The difficulty with this site is that it is greasy and charged at once. Aromatic and aliphatic side chains sit on strands, with acidic residues, a lysine and a histidine close around them. A binder has to bury the oily part without leaving the charges unanswered.

The target is a DUF5659 domain-containing protein, possibly just one domain of it, and the binder is a nanobody. Everything here, structures and outcomes alike, is computed by a structure prediction model, and no experiment has checked it. Numbering is sequential along each chain shown.

Target sequence: MITNDSEYIQLDDTNNYFYSHDIGLIAYLLCKNFEVFSLDKTVKNKVLFIMKRKKNKSIDKAVKQYWDCKTCVDAQNFFNQLKRLKNQIFSA

Starting nanobody: EVQLVESGGGLVQAGESLRLSCAASGSLFYIVSVGWYRQPPGKQREGVAAIYIDGITGYAESVKGRFAISKANAKNTVYLQMNSLRPEDTAVYYCKVRALYDSYWGQGTQVTVSS

Predicted starting complex, target first:
Amino acid sequence: MITNDSEYIQLDDTNNYFYSHDIGLIAYLLCKNFEVFSLDKTVKNKVLFIMKRKKNKSIDKAVKQYWDCKTCVDAQNFFNQLKRLKNQIFSA
Amino acid sequence: EVQLVESGGGLVQAGESLRLSCAASGSLFYIVSVGWYRQPPGKQREGVAAIYIDGITGYAESVKGRFAISKANAKNTVYLQMNSLRPEDTAVYYCKVRALYDSYWGQGTQVTVSS
Repeated sequence: MITNDSEYIQLDDTNNYFYSHDIGLIAYLLCKNFEVFSLDKTVKNKVLFIMKRKKNKSIDKAVKQYWDCKTCVDAQNFFNQLKRLKNQIFSA
Repeated sequence: EVQLVESGGGLVQAGESLRLSCAASGSLFYIVSVGWYRQPPGKQREGVAAIYIDGITGYAESVKGRFAISKANAKNTVYLQMNSLRPEDTAVYYCKVRALYDSYWGQGTQVTVSS
């Protein structure tokens, strides 16, 4: 079973994940079908969101479009995603 | 494999300062955050301060302006500078390192602030 190599599966480095504290950006990215991998809630008023990068869809381009105000999302979907994220922050 | 050792706790008077240290040893990969928690007597453990992978720091409202978290990358050490200590800061302080899939905790160090 175990060879001379390490037995634990080593995760990809930070190139496979995107990190942000901006809940509005994260809600927008959810509307664009990106996925939250995890939340780091060490300090409840400064949560780090960890998003999974996709090989065929650049999260960096989506983020640039958000800050450039060159994108649109459905308003109800955005509100629902934001509400869902807030619930995740304050859940146990 | 991974060990976290806290130091710097003790008994101090209100208004004094302490500096806590957390030295990490072993193989630590893909660190998302490092931080400090505390557990006051008879209360639940609560987050106090964190440094995230992007370098941003966060503080609980009860310590903001009095506590400062920092790190020395060359020493794999995280510090918590605690100034203007109050009796309410009395607690066991724990260091925590979070990786993508795992979290590691130190043994805790007692901080007691007398009035």

On the target, Leu11, Tyr17, Tyr19, Phe37, Leu48 and Ile50 supply the greasy surface. Asp12, Asp13, Asp40, His21 and Lys46 supply most of the polar character. The nanobody meets them with all three CDR loops and a few framework residues.

### Variant 1: residues 30, 50 and 53

This variant puts asparagine in place of Tyr30 (CDR1), tryptophan in place of Ala50 and leucine in place of Ile53 (both CDR2). In the starting design, Tyr30 lies against the target's Gln10, Leu11, Asp12 and Asp13, Ala50 against Thr42, and Ile53 against Tyr19.

The interaction made by this variant is predicted to lose a great deal of strength against the starting design, which remains the running best. The model doesn't settle on a placement, so there are no new contacts to read. Tryptophan is far bulkier than alanine and may not fit beside Thr42, but the three changes can't be separated.

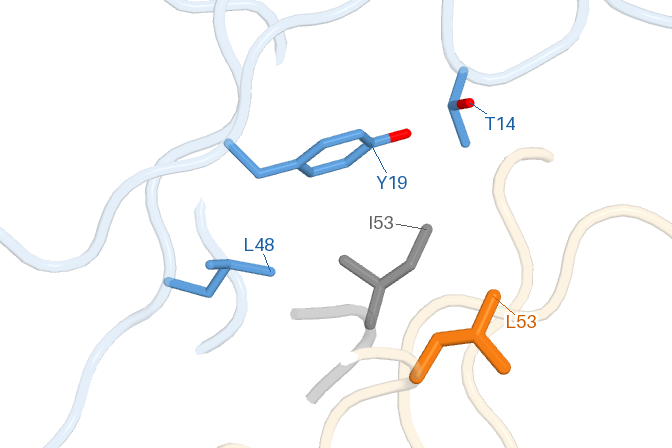
Leucine in place of Ile53, with the old side chain gray, the new one orange and the target's Thr14, Tyr19 and Leu48 blue. The close-ups each come from a single predicted structure, whose polar contacts are dashed; the description keeps to bonds found in a majority of the models.

### Variant 2: residues 58, 59 and 100

Here serine replaces Gly58, phenylalanine replaces Tyr59 (both CDR2), and valine replaces Leu100 (CDR3). Gly58 and Tyr59 only graze the target, near Val43, Asn45 and Lys46. Leu100 is buried against Leu11, Tyr17 and Phe37.

Once these changes are made, the interaction with the target is predicted to be undermined, and the running best stands. No dependable pose comes back. Valine is smaller than leucine and probably fills the greasy pocket less well, though the CDR2 changes could also contribute.

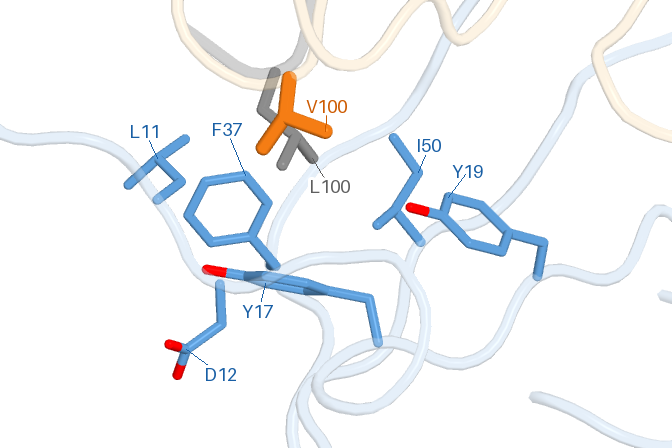
Valine in place of Leu100, shown with the target's Leu11, Asp12, Tyr17, Tyr19, Phe37 and Ile50.

### Variant 3: residue 32

A single change: asparagine in place of Val32 in CDR1. The valine sits against the target's Ile50, one greasy side chain on another.

Predicted affinity flag for this variant: down, and by a wide margin. The change is dropped. The model can't place the asparagine with confidence. The likely reason is polarity, since an amide is a poor partner for isoleucine.

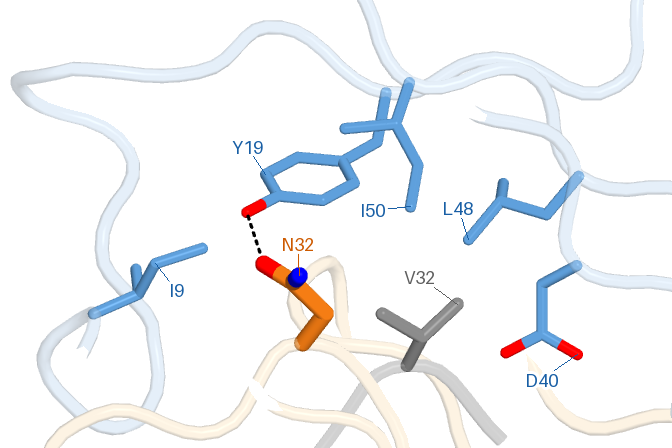
Asparagine in place of Val32, with the target's Ile9, Tyr19, Asp40, Leu48 and Ile50.

### Variant 4: residue 54

Another single change, leucine in place of Asp54 in CDR2. The aspartate hydrogen-bonds to the target's His21.

The interaction made by this variant is predicted to lose strength against the running best, which is kept. The new pose is too uncertain to interpret. Leucine can't make a side-chain hydrogen bond, so losing the one to His21 is the simplest explanation.

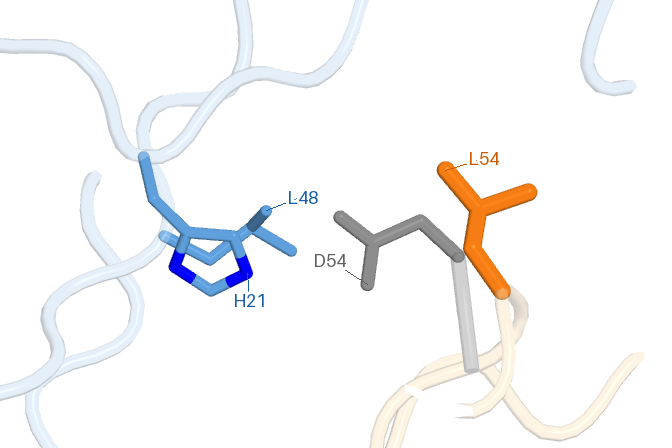
Leucine in place of Asp54, with the target's His21 and Leu48.

### Variant 5: residue 56

This variant has glutamate in place of Ile56, also in CDR2. The isoleucine rests against His21 and does nothing else at the interface.

Once this change is made, the interaction with the target is predicted to be strengthened, so glutamate 56 is carried forward into the running best. Glu56 still touches His21, and it now also reaches Lys46 and forms a salt bridge with it. Opposite charges meeting is the probable reason.

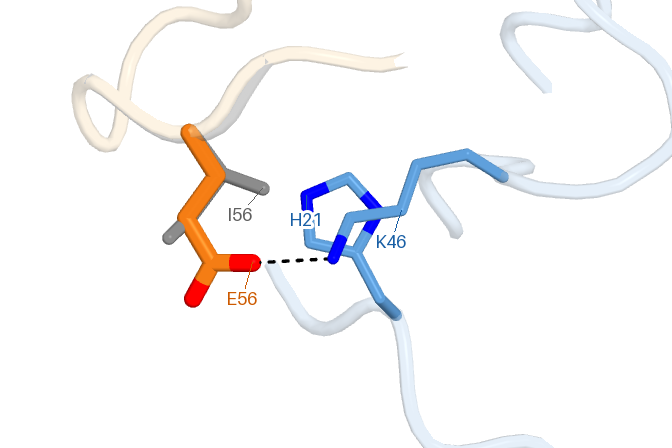
Glutamate in place of Ile56, with the target's His21 and Lys46.

### Variant 6: residues 28, 33 and 59

Methionine replaces Leu28, glycine replaces Ser33 (both CDR1), and asparagine replaces Tyr59 (CDR2). Leu28 lightly brushes Ile9, Ser33 hydrogen-bonds to Asp40, and Tyr59 hydrogen-bonds to Asn45 through its own backbone.

Predicted affinity flag: down, so none of the three is kept. The pose shifts. Met28 grazes Tyr8, Gly33 has no lasting contact, and the backbone bond from residue 59 survives. Val32 picks up Tyr19 and Leu100 picks up Ile50, yet these gains don't compensate. Glycine has no side chain with which to answer Asp40, which may be the main cost.

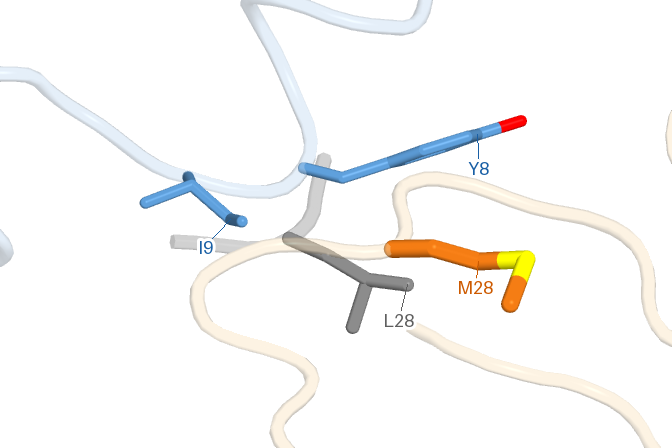
Methionine in place of Leu28, with the target's Tyr8 and Ile9.

### Variant 7: residues 28, 32 and 59

Now threonine replaces Leu28, leucine replaces Val32, and arginine replaces Tyr59. The old residues brush Ile9, sit against Ile50, and make the backbone hydrogen bond to Asn45, respectively.

The interaction made by this variant is predicted to lose strength against the running best, which is unchanged. On paper little is missing: Thr28 still brushes Ile9, Leu32 touches both Tyr19 and Ile50, and the backbone bond to Asn45 holds. The contacts don't explain the drop.

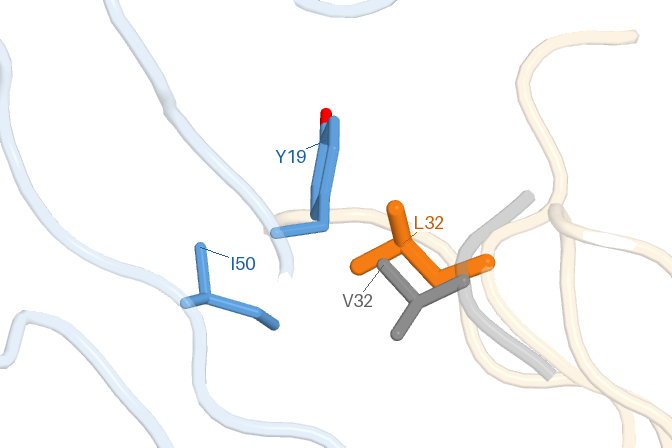
Leucine in place of Val32, with the target's Tyr19 and Ile50.

### Variant 8: residues 50, 98 and 100

Leucine replaces Ala50, alanine replaces Arg98, and phenylalanine replaces Leu100. Ala50 touches Thr42. Arg98, in CDR3, has a salt bridge with Asp40 and hydrogen bonds to Ser38 and to the backbone of Leu39. Leu100 lies against Tyr17 and Phe37.

Once these changes are made, the interaction with the target is predicted to be severely undermined. The running best holds, and the variant has no reliable pose. Alanine can't replace arginine's charge or its hydrogen bonds, a likely contributor among three changes.

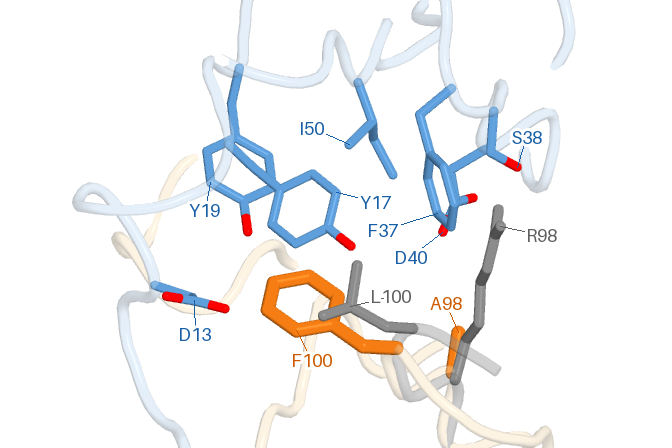
Phenylalanine in place of Leu100 and alanine in place of Arg98, with the target's Asp13, Tyr17, Tyr19, Phe37, Ser38, Asp40 and Ile50.

### Variant 9: residue 30

One change, aspartate in place of Tyr30. In the running best this tyrosine touches Leu11.

Predicted affinity flag: flat, about level with the running best, so the change isn't adopted. Asp30 still touches Leu11 but sits near Asp12, which has the same charge. That repulsion may offset whatever else the change brings.

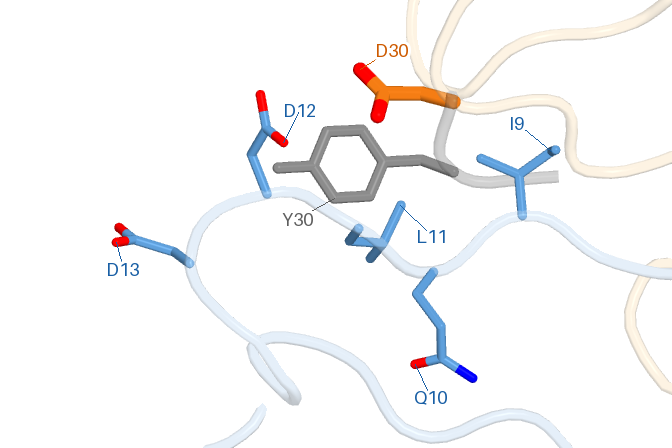
Aspartate in place of Tyr30, with the target's Ile9, Gln10, Leu11, Asp12 and Asp13.

### Variant 10: residues 56, 98 and 101

Aspartate replaces Glu56, tyrosine replaces Arg98, and tryptophan replaces Tyr101 (CDR3). Glu56 pairs with Lys46 and touches His21. Arg98 holds Asp40, Ser38 and the backbone of Leu39. Tyr101 hydrogen-bonds to Tyr17 and lies against Phe37.

The interaction made by this variant is predicted to lose far more than a little strength, and all three changes are discarded. No trustworthy pose emerges. Tyrosine lacks the positive charge that pairs with Asp40, which probably matters, but the other two changes may share the blame.

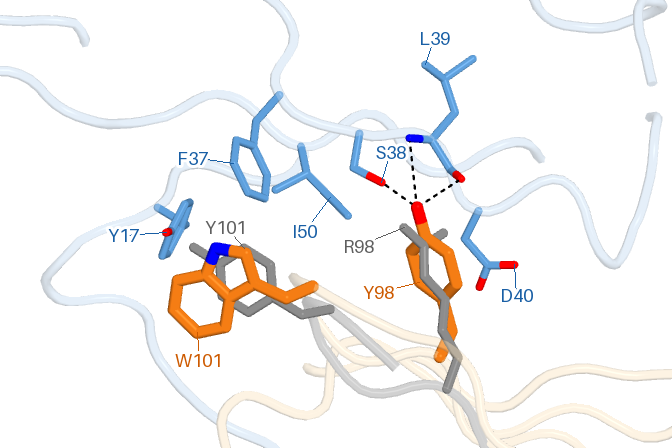
Tyrosine in place of Arg98 and tryptophan in place of Tyr101, with the target's Tyr17, Phe37, Ser38, Leu39, Asp40 and Ile50.

### Variant 11: residues 53, 54 and 98

Lysine replaces Ile53, glutamine replaces Asp54, and tyrosine again replaces Arg98. The old residues touch Tyr19, hydrogen-bond to His21, and make the Asp40, Ser38 and Leu39 contacts, in that order.

Once these changes are made, the interaction is predicted to be undermined badly, and the running best stays. Again the model commits to no pose. Losing the arginine's charge opposite Asp40 is a plausible cause, not an isolated one.

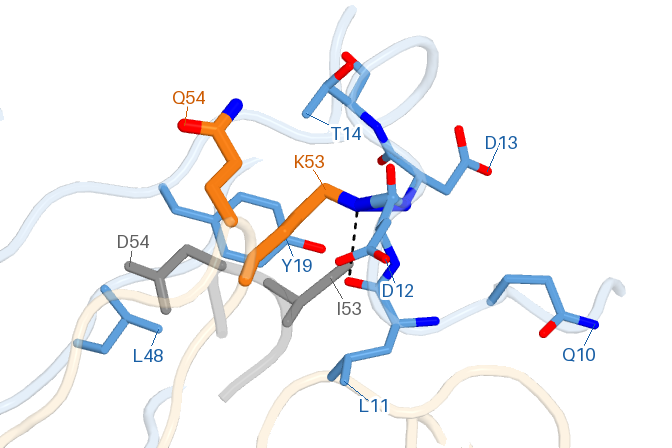
Lysine in place of Ile53 and glutamine in place of Asp54, with the target's Gln10, Leu11, Asp12, Asp13, Thr14, Tyr19 and Leu48.

### Variant 12: residues 32, 57 and 100

Threonine replaces Val32, glutamate replaces Thr57 (CDR2), and proline replaces Leu100. Val32 sits against Ile50, Thr57 grazes Lys46, and Leu100 lies against Tyr17 and Phe37.

Predicted affinity flag: down, with nothing carried forward. Thr32 keeps Ile50 and adds a hydrogen bond to Asp40. Glu57 still only grazes Lys46. Pro100 keeps both aromatic neighbours and gains a backbone hydrogen bond to Ser38, while Tyr52 gains one to the backbone of Val43. Tyr101 loses its bond to Tyr17. That loss may count, but the contact list alone doesn't account for the result.

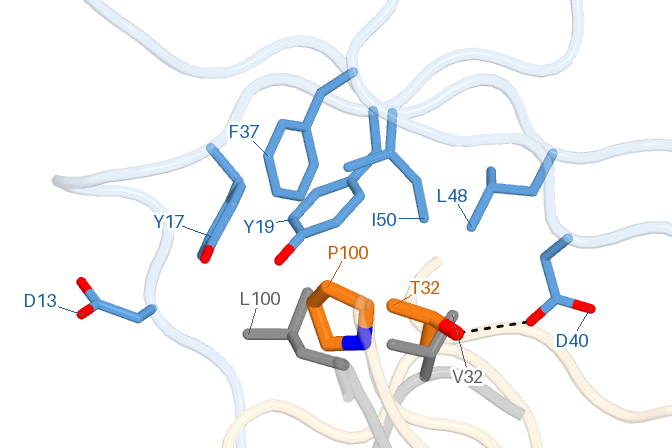
Proline in place of Leu100 and threonine in place of Val32, with the target's Asp13, Tyr17, Tyr19, Phe37, Asp40, Leu48 and Ile50.

### Variant 13: residues 26, 52 and 98

Aspartate replaces Gly26 (CDR1), arginine replaces Tyr52 (CDR2), and histidine replaces Arg98. Gly26 grazes Asp5 and Glu7. Tyr52 covers His21, Asp40, Lys46 and Leu48 and hydrogen-bonds to the backbone of Lys46. Arg98 has its usual contacts with Asp40, Ser38 and Leu39.

The interaction made by this variant is predicted to be much weaker than that of the running best, which stays put. The pose is unresolved. Arginine would bring a positive charge close to Lys46, one possible reason among several.

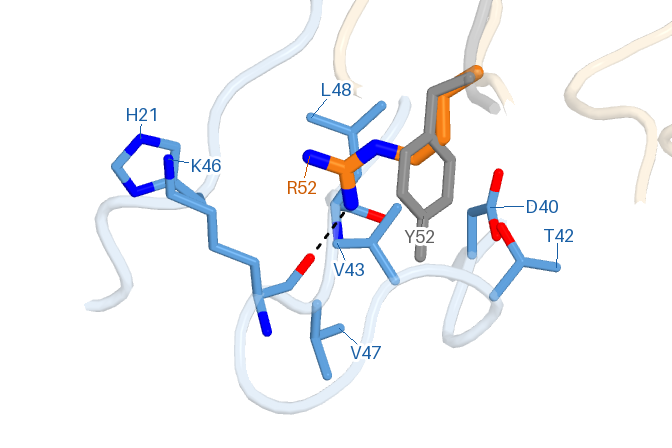
Arginine in place of Tyr52, with the target's His21, Asp40, Thr42, Val43, Lys46, Val47 and Leu48.

### Variant 14: residue 52

Glutamate in place of Tyr52, alone. The tyrosine's contacts are those just described, with His21, Asp40, Lys46 and Leu48.

Once this change is made, the interaction with the target is predicted to be heavily undermined, and tyrosine 52 is retained. No clear pose replaces the old one. Glutamate gives up the aromatic ring and puts a negative charge near Asp40, which likely outweighs any attraction to Lys46.

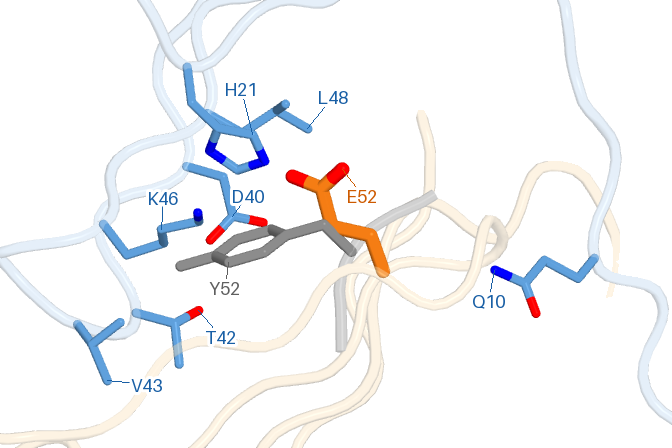
Glutamate in place of Tyr52, with the target's Gln10, His21, Asp40, Thr42, Val43, Lys46 and Leu48.

### Variant 15: residue 50

Glutamine in place of Ala50, alone. The alanine makes a small contact with Thr42.

Predicted affinity flag: sharply down, so alanine stays. The model finds no convincing placement. Glutamine is longer and bulkier, and there is probably little room for it here.

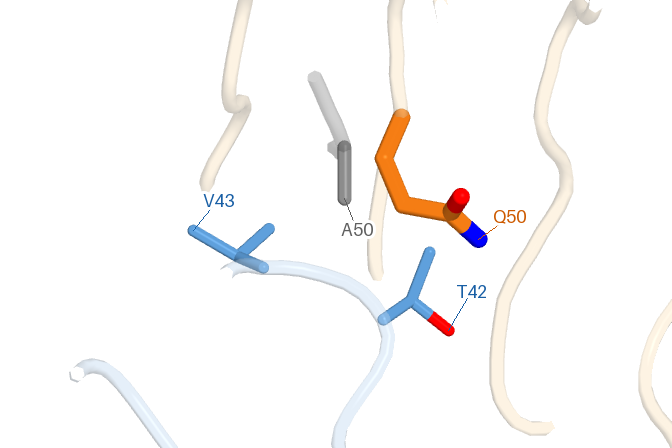
Glutamine in place of Ala50, with the target's Thr42 and Val43.

### Variant 16: residues 29, 30 and 99

Serine replaces Phe29 (CDR1), aspartate replaces Tyr30, and lysine replaces Ala99 (CDR3). Phe29 and Tyr30 both touch Leu11, and Ala99 has no steady contact with the target.

The interaction made by this variant is predicted to gain a large amount of strength over the running best, and all three changes are carried forward. Ser29 now just grazes Leu11, Asp30 sits against Asp13 and Thr14, and Lys99 still has no steady contact. Ile53 and Leu100 both gain Thr14. The extra contacts around Thr14 may help, but which change deserves credit is unknown.

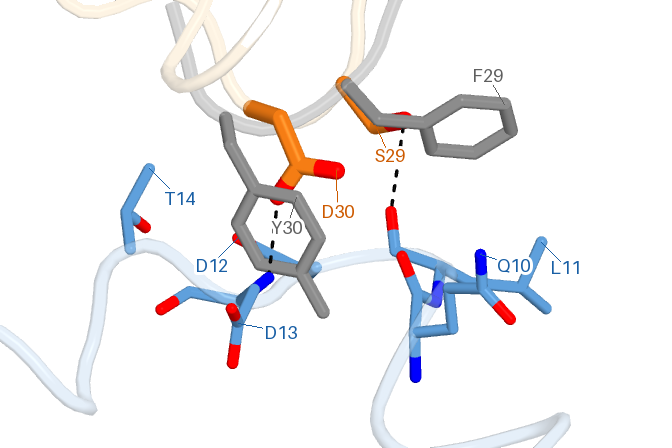
Aspartate in place of Tyr30 and serine in place of Phe29, with the target's Gln10, Leu11, Asp12, Asp13 and Thr14.

### Variant 17: residue 100

Phenylalanine in place of Leu100, alone. The leucine now touches Asp13, Thr14, Tyr17 and Phe37.

Once this change is made, the interaction is predicted to be greatly undermined, and leucine is kept. The pose shifts: Phe100 keeps Asp13, Tyr17 and Phe37 but loses Thr14. Ile53 also trades Thr14 for Asp12, and Asn73 in the framework picks up Tyr8. The larger aromatic ring probably doesn't fit the space that leucine fills.

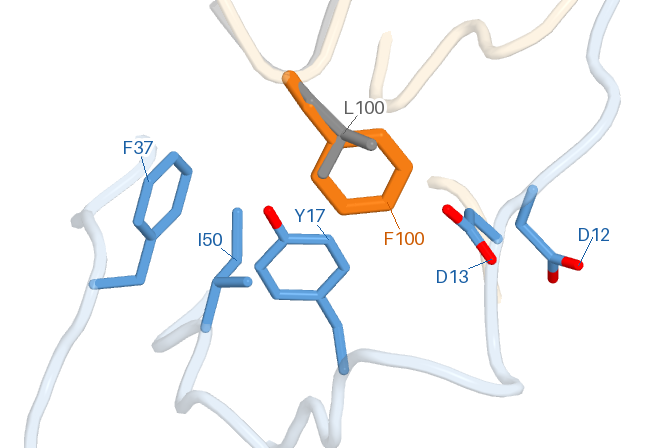
Phenylalanine in place of Leu100, with the target's Asp12, Asp13, Tyr17, Phe37 and Ile50.

### Where the design ends up

The overall best is the design from variant 16, which combines Glu56 with Ser29, Asp30 and Lys99. It is predicted to bind far more strongly than the starting nanobody.

Final nanobody: EVQLVESGGGLVQAGESLRLSCAASGSLSDIVSVGWYRQPPGKQREGVAAIYIDGETGYAESVKGRFAISKANAKNTVYLQMNSLRPEDTAVYYCKVRKLYDSYWGQGTQVTVSS

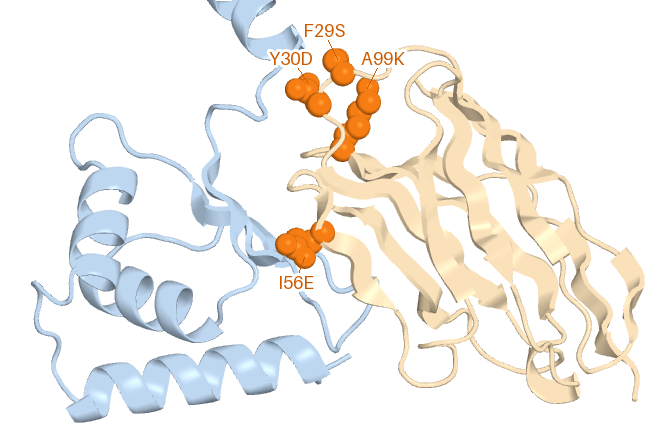
The whole final complex, with the target pale blue, the binder pale orange, and the side chains that differ from the start as orange spheres.

### What this target wants from a binder

The predictions favor leucine at position 100, against Tyr17 and Phe37. Phenylalanine fails there even alone, while valine and proline were tried only alongside other changes. Position 32 wants a greasy side chain facing Ile50. Asparagine alone is costly, and leucine and threonine did not help in the combinations tried.

Position 52 should stay tyrosine, which covers a mixed patch from His21 to Leu48; glutamate alone is a large loss. Position 50 should stay small, since glutamine alone is also a large loss.

For the charges, the predictions favor glutamate at 56 to pair with Lys46, and aspartate at 54 to hold His21. Arginine at 98 looks important for Asp40, because every variant without it falls far behind, though always with other changes present. Serine at 33 probably helps with Asp40 too, on similarly mixed evidence.

Near the acidic loop, aspartate at 30 is neutral alone and part of a large gain with serine 29 and lysine 99, so treat those three as a set until they are tested apart. Above all, avoid bulk beside Thr42, polar amides against Ile50, and anything that leaves Asp40 or His21 without a partner.